Designing a nanobody against a DUF3024 protein

A tryptophan on a largely hydrophobic strand is the most distinctive residue of this site on a DUF3024 domain-containing protein from Chloroflexota. Beside the strand lies a helix bearing charged side chains. Every structure and binding outcome described here was computed, and none was measured experimentally.

Target sequence: MTPDDFERDVRAIVAAWAYICWIYLLDKTKRAVKMRLHIDNECFVQVYANLQKSLISYTLVLNRTRIYGRDYDGGKWHRHPYDAPESHDFSDEGSRETSLSEFLAEAQLILQASGIL

Starting nanobody: QVQLVESGGGLVQAGGSLRLSCAVSGRTLTLEDMGWFRQAPGKEREFVAGIVLFDGKTYVADSAKGRFTISRDNAKNSVYLQMDSLKPEDTALYYCAAWGAYLLRRPFPLEFVDYWGQGTQVTVSS

In silico complex, binder last:
């Protein structure tokens, strides 16, 4: 898996999610890629992968604040739950392997419940 | 941070061909789309052709379909507009355009252009 491959996969996945309106590629190196998947100017999903360090981060941001997230670090997933985004959830649900598609589905539900969507 | 410089415009007889070039410099890694617009005297600026830099997919306006082709050369950081079978109504100032954001459902919108070139004149005589 290269940064180019990861970017291609992200773009292919996002095309199926109508609530995502535009994409920025913020940075790409030999080892890492950072993208923002925008719902509007104040709301986006940030995707970060460092393939050298085996790090993945999916972050739902609203009004400059993380409101939900899932990270792969140290060989394990963990969650930043919507009701406590500052905490690290290592429970069975928080540590569940999560694809970008699964994260976008969760983000959509959160935004619908919040009245954003 | 991005500069666009057009070249290749000129005077040509109807039925002739021209190739426009747009040289791209500066912080080009984050560009998503590039394209060409044109503006004839007394008319609004209109889309001619666009290319999605990520996958190379191209789009051409109906008025130019079958006659114009957009392409790119990544090694030269350049985008080209090949114009064949030129008509007097193609006479216009041609502008290179670039977008920093990829809009999933609104291809090449004029109002979202982040960078413009200075323009190059194309004049097609009868």
């Amino acid at each position: 898996m290269t940064p180019d491959d990861f970017e291609r996969d992200v773009r292919a996945i996002v095309a199926a999610w109508a609530y995502i309106c535009w994409i920025y590629l913020l940075d790409k190196t030999k080892r890492a890629v950072k993208m923002r998947l925008h719902i509007d100017n104040e709301c986006f999903v940030q995707v970060y992968a460092n393939l050298q360090k085996s790090l993945i981060s999916y972050t739902l941001v609203l009004n400059r604040t993380r409101i939900y997230g899932r990270d792969y670090d140290g060989g394990k997933w963990h969650r930043h739950p919507y009701d406590a985004p500052e905490s690290h959830d290592f429970s069975d649900e928080g540590s569940r392997e999560t694809s970008l598609s699964e994260f976008l589905a969760e983000a959509q539900l959160i935004l619908q419940a919040s009245g954003i969507l | 941070q991005v500069q666009l410089v057009e070249s290749g415009g000129g005077l040509v007889q109807a039925g002739g061909s021209l190739r426009l070039s747009c040289a791209v410099s500066g912080r080009t890694l984050t560009l998503e789309d590039m394209g060409w617009f044109r503006q004839a005297p007394g008319k609004e600026r209109e889309f001619v052709a666009g290319i999605v830099l990520f996958d190379g997919k191209t789009y051409v306006a109906d008025s130019a379909k079958g006659r114009f082709t957009i392409s790119r050369d990544n090694a030269k950081n350049s985008v080209y507009l090949q114009m064949d079978s030129l008509k007097p109504e193609d006479t216009a100032l041609y502008y290179c355009a670039a977008w920093g954001a990829y809009l999933l459902r609104r291809p090449f919108p004029l109002e979202f252009v982040d960078y413009w070139g200075q323009g190059t004149q194309v004049t097609v005589s009868s």

Residues are numbered sequentially along each chain, not by an antibody scheme. At the start, the nanobody's CDR3 loop paired with the strand: Y102 and L104 made backbone hydrogen bonds to target I23 and C21, while A101 and L103 rested against the tryptophan, W22. In CDR1, E32 formed a salt bridge with target R11, and in CDR2, F54 lay across target E7, R8 and R11.

1. The CDR3 swaps G100R, A101V and Y102R scored below the starting design. Originally, G100 had grazed target I23 and Y24, A101 had sat against W22 and Y24, and Y102 had leaned on I23. The mutant could not be placed reliably, so its contacts offered no explanation. The starting sequence remained the working design.

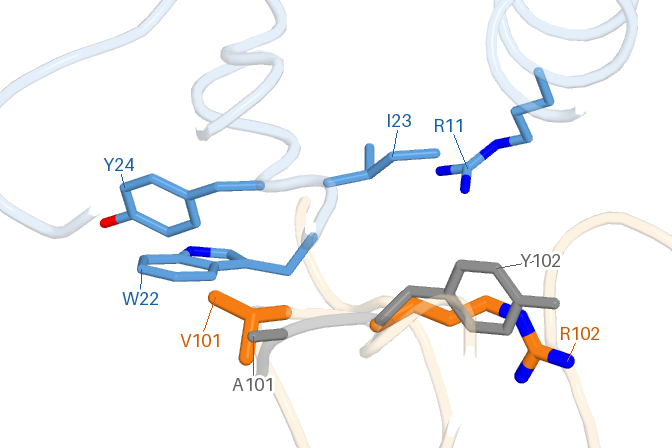
Binder swaps Y102R and A101V near target R11, W22, I23 and Y24, with old side chains gray, new ones orange and target residues blue. These views use one predicted model apiece and draw its polar contacts as dashes; the text counts only contacts that most of the models share.

2. With M34I in CDR1 and F112W in CDR3, computed binding went up. Neither original residue had touched the target consistently, nor did I34. The larger ring of W112, however, reached target W22, while binder A101 lost its contact there. Aromatic packing was a plausible source of the gain, although an indirect effect of I34 could not be excluded. Both swaps entered the working design.

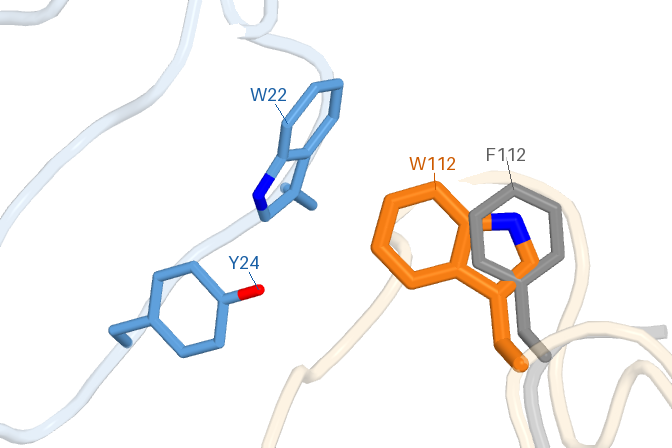
Binder swap F112W beside target W22 and Y24.

3. Combining L29S and D33L in CDR1 with G100R gave a mutant that scored far above the working design. Position 29 still only brushed target L25, position 33 still had no stable partner, and binder L104 lost its contact with target I23. R100 now lay against target Y24, which glycine had scarcely reached. Arginine's long chain and flat, charged tip suit an aromatic ring, so this may have contributed, though no swap was isolated. G100R had also been in mutant 1, suggesting that the accompanying residues mattered. All three swaps were carried forward.

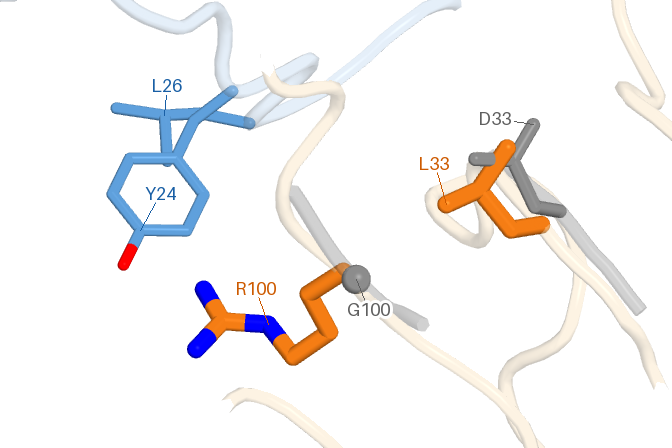
Binder swaps G100R and D33L with target Y24 and L26.

4. Computed binding went down sharply with F54I, Y102W and L104T. In the working design, F54 covered the target helix, Y102 met target I23, and L104 nestled against I20 and C21. No dependable arrangement emerged for the mutant. A small, polar threonine may have suited that hydrophobic patch poorly, but three interface positions had changed at once.

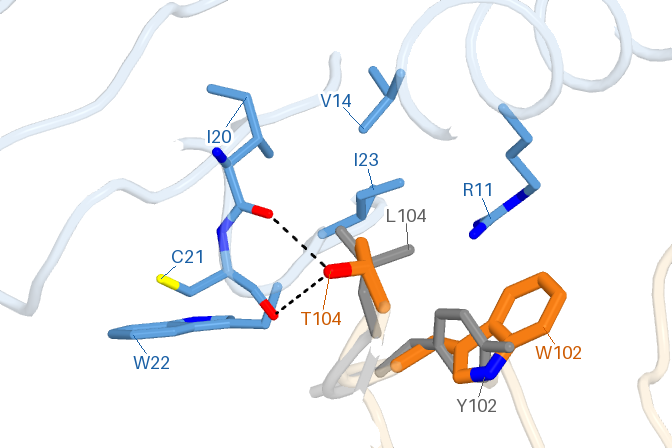
Binder swaps L104T and Y102W along target I20, C21, W22 and I23.

5. The CDR3 pair R105M and W112F scored far below the working design. R105 had hydrogen-bonded to the backbone of target I20, in a loop, and W112 had rested on target W22. The mutant's placement was uncertain. Methionine's side chain cannot donate that bond, and phenylalanine had earlier fallen short of W22, so either swap could have been costly.

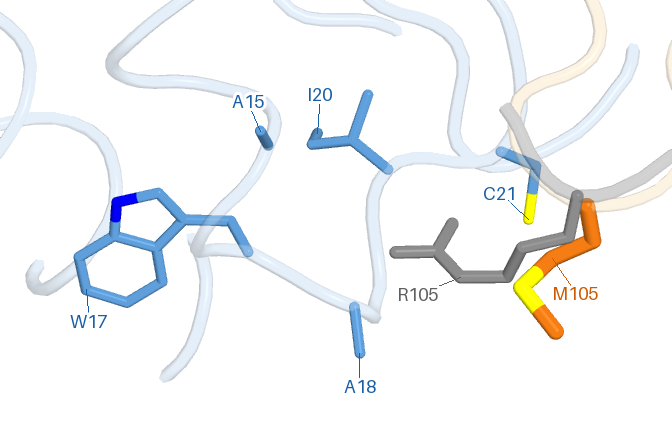
Binder swap R105M near target W17, A18 and I20.

6. Swapping in T30M, E32W and F54D sent computed binding steeply down. T30, in CDR1, had touched target L25 and L26, while E32 and F54 had both engaged R11. With no trustworthy model of the new complex, the reasons stayed speculative: tryptophan removed the charge needed for the salt bridge, and aspartate may have brought a negative charge near target E7.

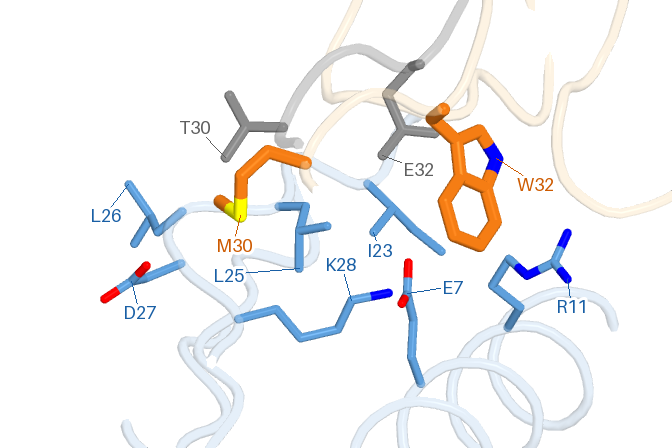
Binder swaps E32W and T30M with target E7, R11, L25 and L26.

7. The mutant carrying S29F, R100T and L104V scored below the working design. F29 gained a contact with target D27, and T100 still met Y24, but binder T30 lost its hold on target L25. V104 kept its backbone bond and packing with target C21 yet no longer reached I20. The lost hydrophobic packing may have outweighed a ring placed against a charged residue.

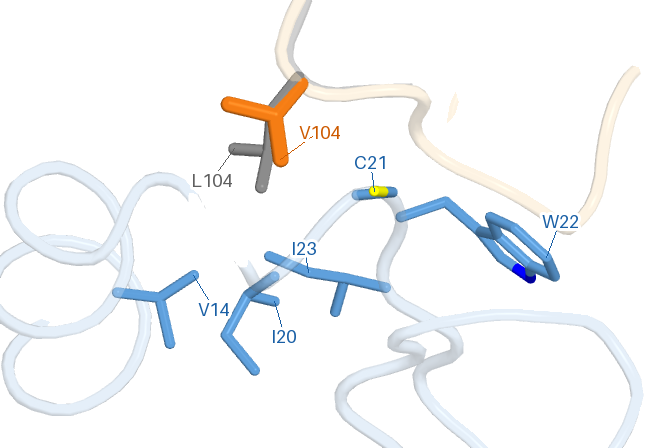
Binder swap L104V beside target I20, C21 and I23.

8. R27I in CDR1, together with A101I, brought computed binding down by a wide margin. R27 had only skimmed target L26 and D27, and I27 made no lasting contact. I101 touched target W22 as well as Y24, and binder R100 gained a hydrogen bond to Y24. These contacts did not explain the drop, a reminder that a busier interface need not score higher.

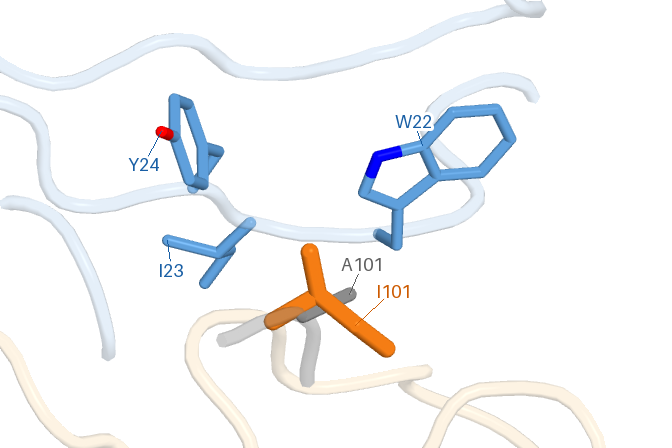
Binder swap A101I against target W22, I23 and Y24.

9. F54Y, L103T and R105M together scored far below the working design. The original residues had contacted the target helix, W22 and the I20 backbone, respectively, and the mutant found no convincing position. Threonine offers a tryptophan less nonpolar surface than leucine does, and methionine again removed a hydrogen-bond donor, but their effects could not be separated from that of F54Y.

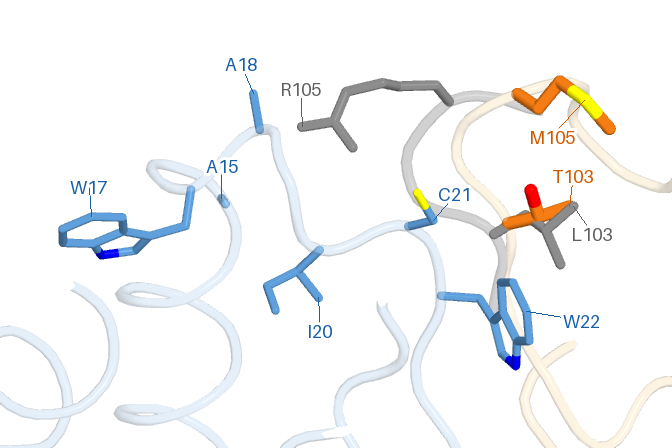
Binder swaps R105M and L103T, laid onto the earlier design's pose, near target I20, C21 and W22.

10. Computed binding also went far down with S29Y, F54D and R105N. S29 had been marginal at target L25, whereas F54 and R105 had held the target's helix and loop. The new geometry was unresolved. Asparagine can donate a hydrogen bond, but it may have been too short to replace arginine, and aspartate lacks phenylalanine's broad face.

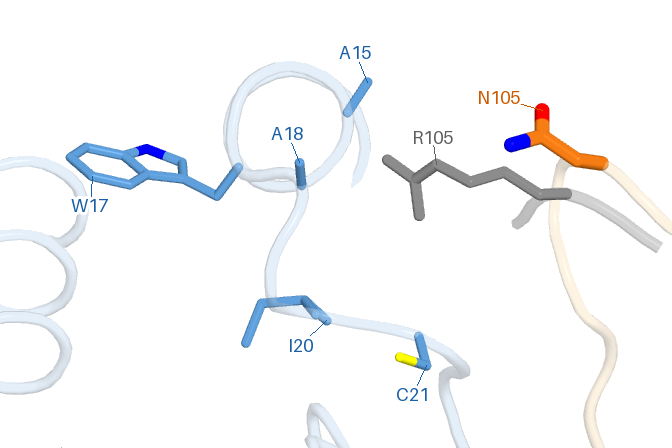
Binder swap R105N, overlaid on the earlier design's pose, near target W17, A18 and I20.

11. With Y102L, L103F and R105I, the nanobody scored far below the working design. L102 preserved both the backbone bond and the packing at target I23, F103 stayed on W22, and binder A101 regained contact with W22. I105, however, lost the bond to target I20 and found no substitute. That visible loss pointed to position 105, although its altered neighbours might also have fitted less well.

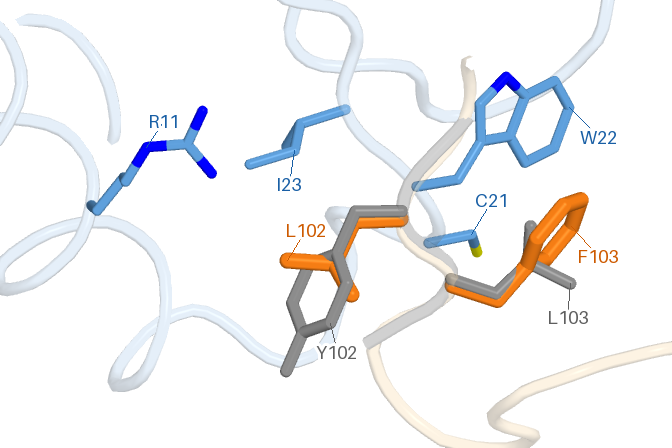
Binder swaps Y102L and L103F along target C21, W22 and I23.

12. F54W, Y102F and L103P moved computed binding down. W54 retained target R11 but lost E7 and R8, while F102 behaved like tyrosine at I23. P103 only grazed target C21 and W22, where leucine had packed against the ring. Binder A101 and L104 picked up contacts with W22, and L104 with I23, but these apparently did not compensate.

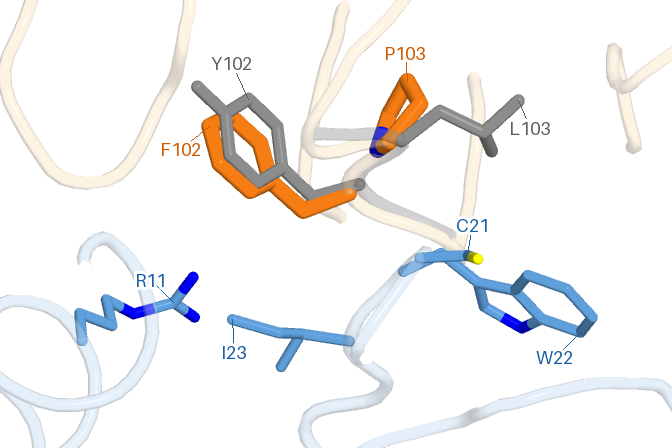
Binder swaps Y102F and L103P with target C21, W22 and I23.

13. The combination of T30W, L104V and R105Y scored far below the working design. The replaced residues had held both ends of the target strand, T30 at L25 and L26, and L104 and R105 around I20. The prediction gave no reliable placement. Disturbing both ends was a plausible cause, particularly as valine had failed to reach I20 in mutant 7.

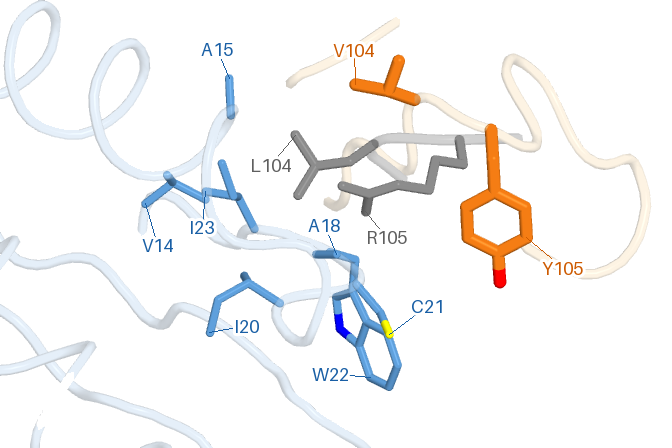
Binder swaps L104V and R105Y, superimposed on the earlier design's pose, near target A18, I20 and C21.

14. After F54I and R100Q, computed binding went down markedly. I54 kept target E7 and R11 but lost R8. Q100 still lay on target Y24, and binder E32 gained a hydrogen bond to the L25 backbone. A flat ring may have covered the helix better than a branched chain, and neutral glutamine could not reproduce a cation's attraction to an aromatic ring.

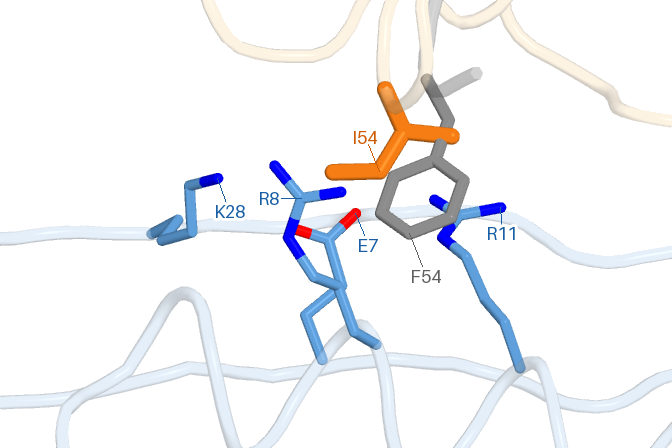
Binder swap F54I facing target E7, R8 and R11.

15. E32W paired with L104I scored far below the working design. W32 spread over target E7, R11, I23, L25 and M35 and hydrogen-bonded to the I23 backbone, but gave up the salt bridge to R11. I104 kept leucine's contacts and added target I23. Extra packing seemingly could not replace the charge pair, although isoleucine's different shape might also have carried a cost.

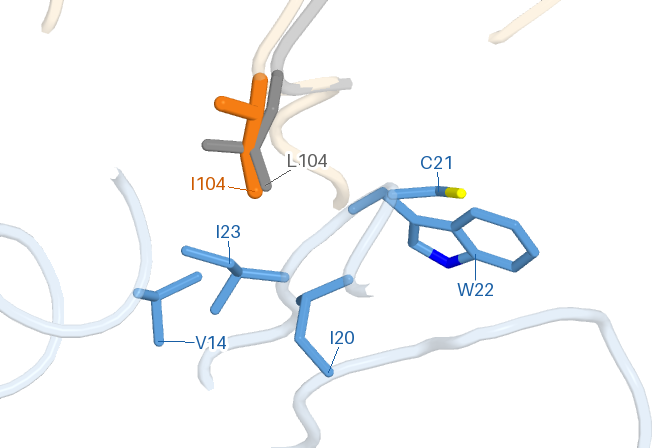
Binder swap L104I beside target I20, C21 and I23.

16. Computed binding went a long way down with S29R, E32D and F54Y. R29 only brushed target L25 and K28. D32 maintained the salt bridge with target R11 but sat close to the similarly charged E7, while Y54 held R11 and lost E7 and R8. Charge repulsion and poorer coverage of the helix were both reasonable suspects, despite the conservative look of those two swaps.

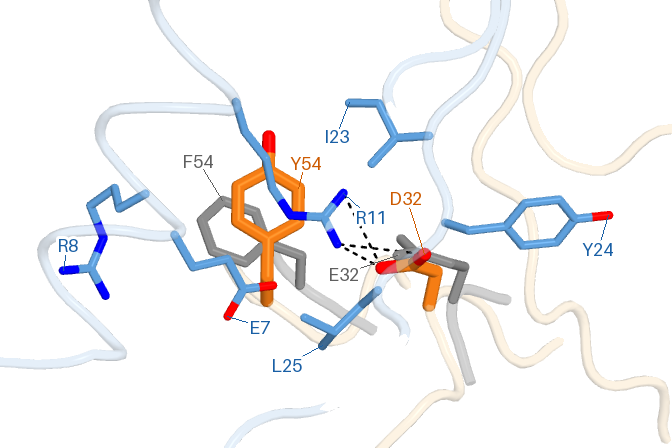
Binder swaps E32D and F54Y near target E7, R8 and R11.

17. The mutant with R100T and W112F scored below the working design. T100 stayed against target Y24 and binder E32 gained a bond to the L25 backbone, but F112 no longer reached W22. This supported a role for the larger ring without isolating it. The fall was milder than in mutant 5, which shared W112F, suggesting that R105M was more damaging than R100T.

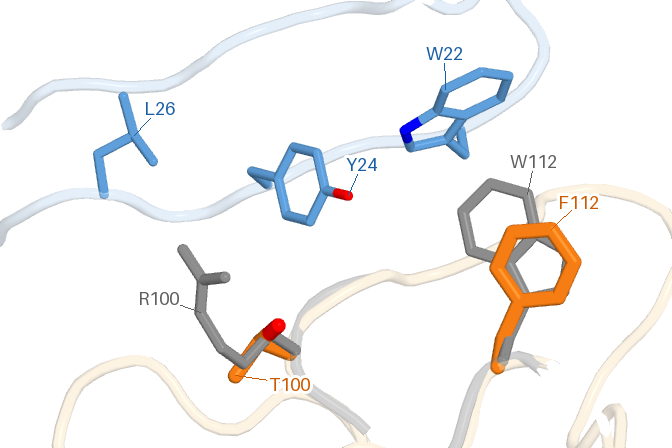
Binder swaps R100T and W112F with target W22, Y24 and L26.

The best design overall was mutant 3, which carried L29S, D33L, M34I, G100R and F112W. It scored far above the start, and its interface was predicted with confidence.

Final nanobody: QVQLVESGGGLVQAGGSLRLSCAVSGRTSTLELIGWFRQAPGKEREFVAGIVLFDGKTYVADSAKGRFTISRDNAKNSVYLQMDSLKPEDTALYYCAAWRAYLLRRPFPLEWVDYWGQGTQVTVSS

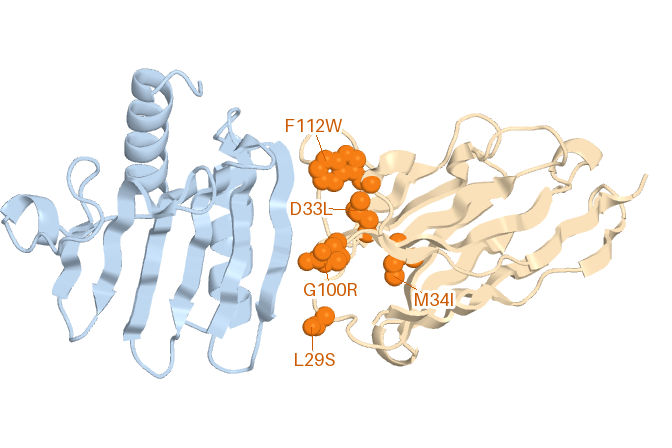
The whole final complex, with the target pale blue, the binder pale orange and side chains that differ from the start as orange spheres.

Because every mutant combined swaps, the preferences at single positions remained inferences. Along the target strand, the predictions favored a CDR3 with backbone bonds from Y102 to I23 and from L104 to C21. Around that pairing, they favored leucines at 103 and 104 to cover target W22 and I20, tryptophan at 112 to reach W22, and arginine at 100 beside a small alanine at 101 to meet Y24. At the strand's ends, they favored a long hydrogen-bond donor, R105, for the target I20 backbone, and compact T30 against L25 and L26.

On the target helix, the predictions favored glutamate at binder position 32 to pair with R11 and phenylalanine at 54 to span E7, R8 and R11. Every mutant that replaced E32, F54 or R105 scored lower. The changes to avoid, by these predictions, were removing the charge pair, moving an acid toward target E7, shortening the side chains that covered the strand, and trading a specific polar bond for bulk.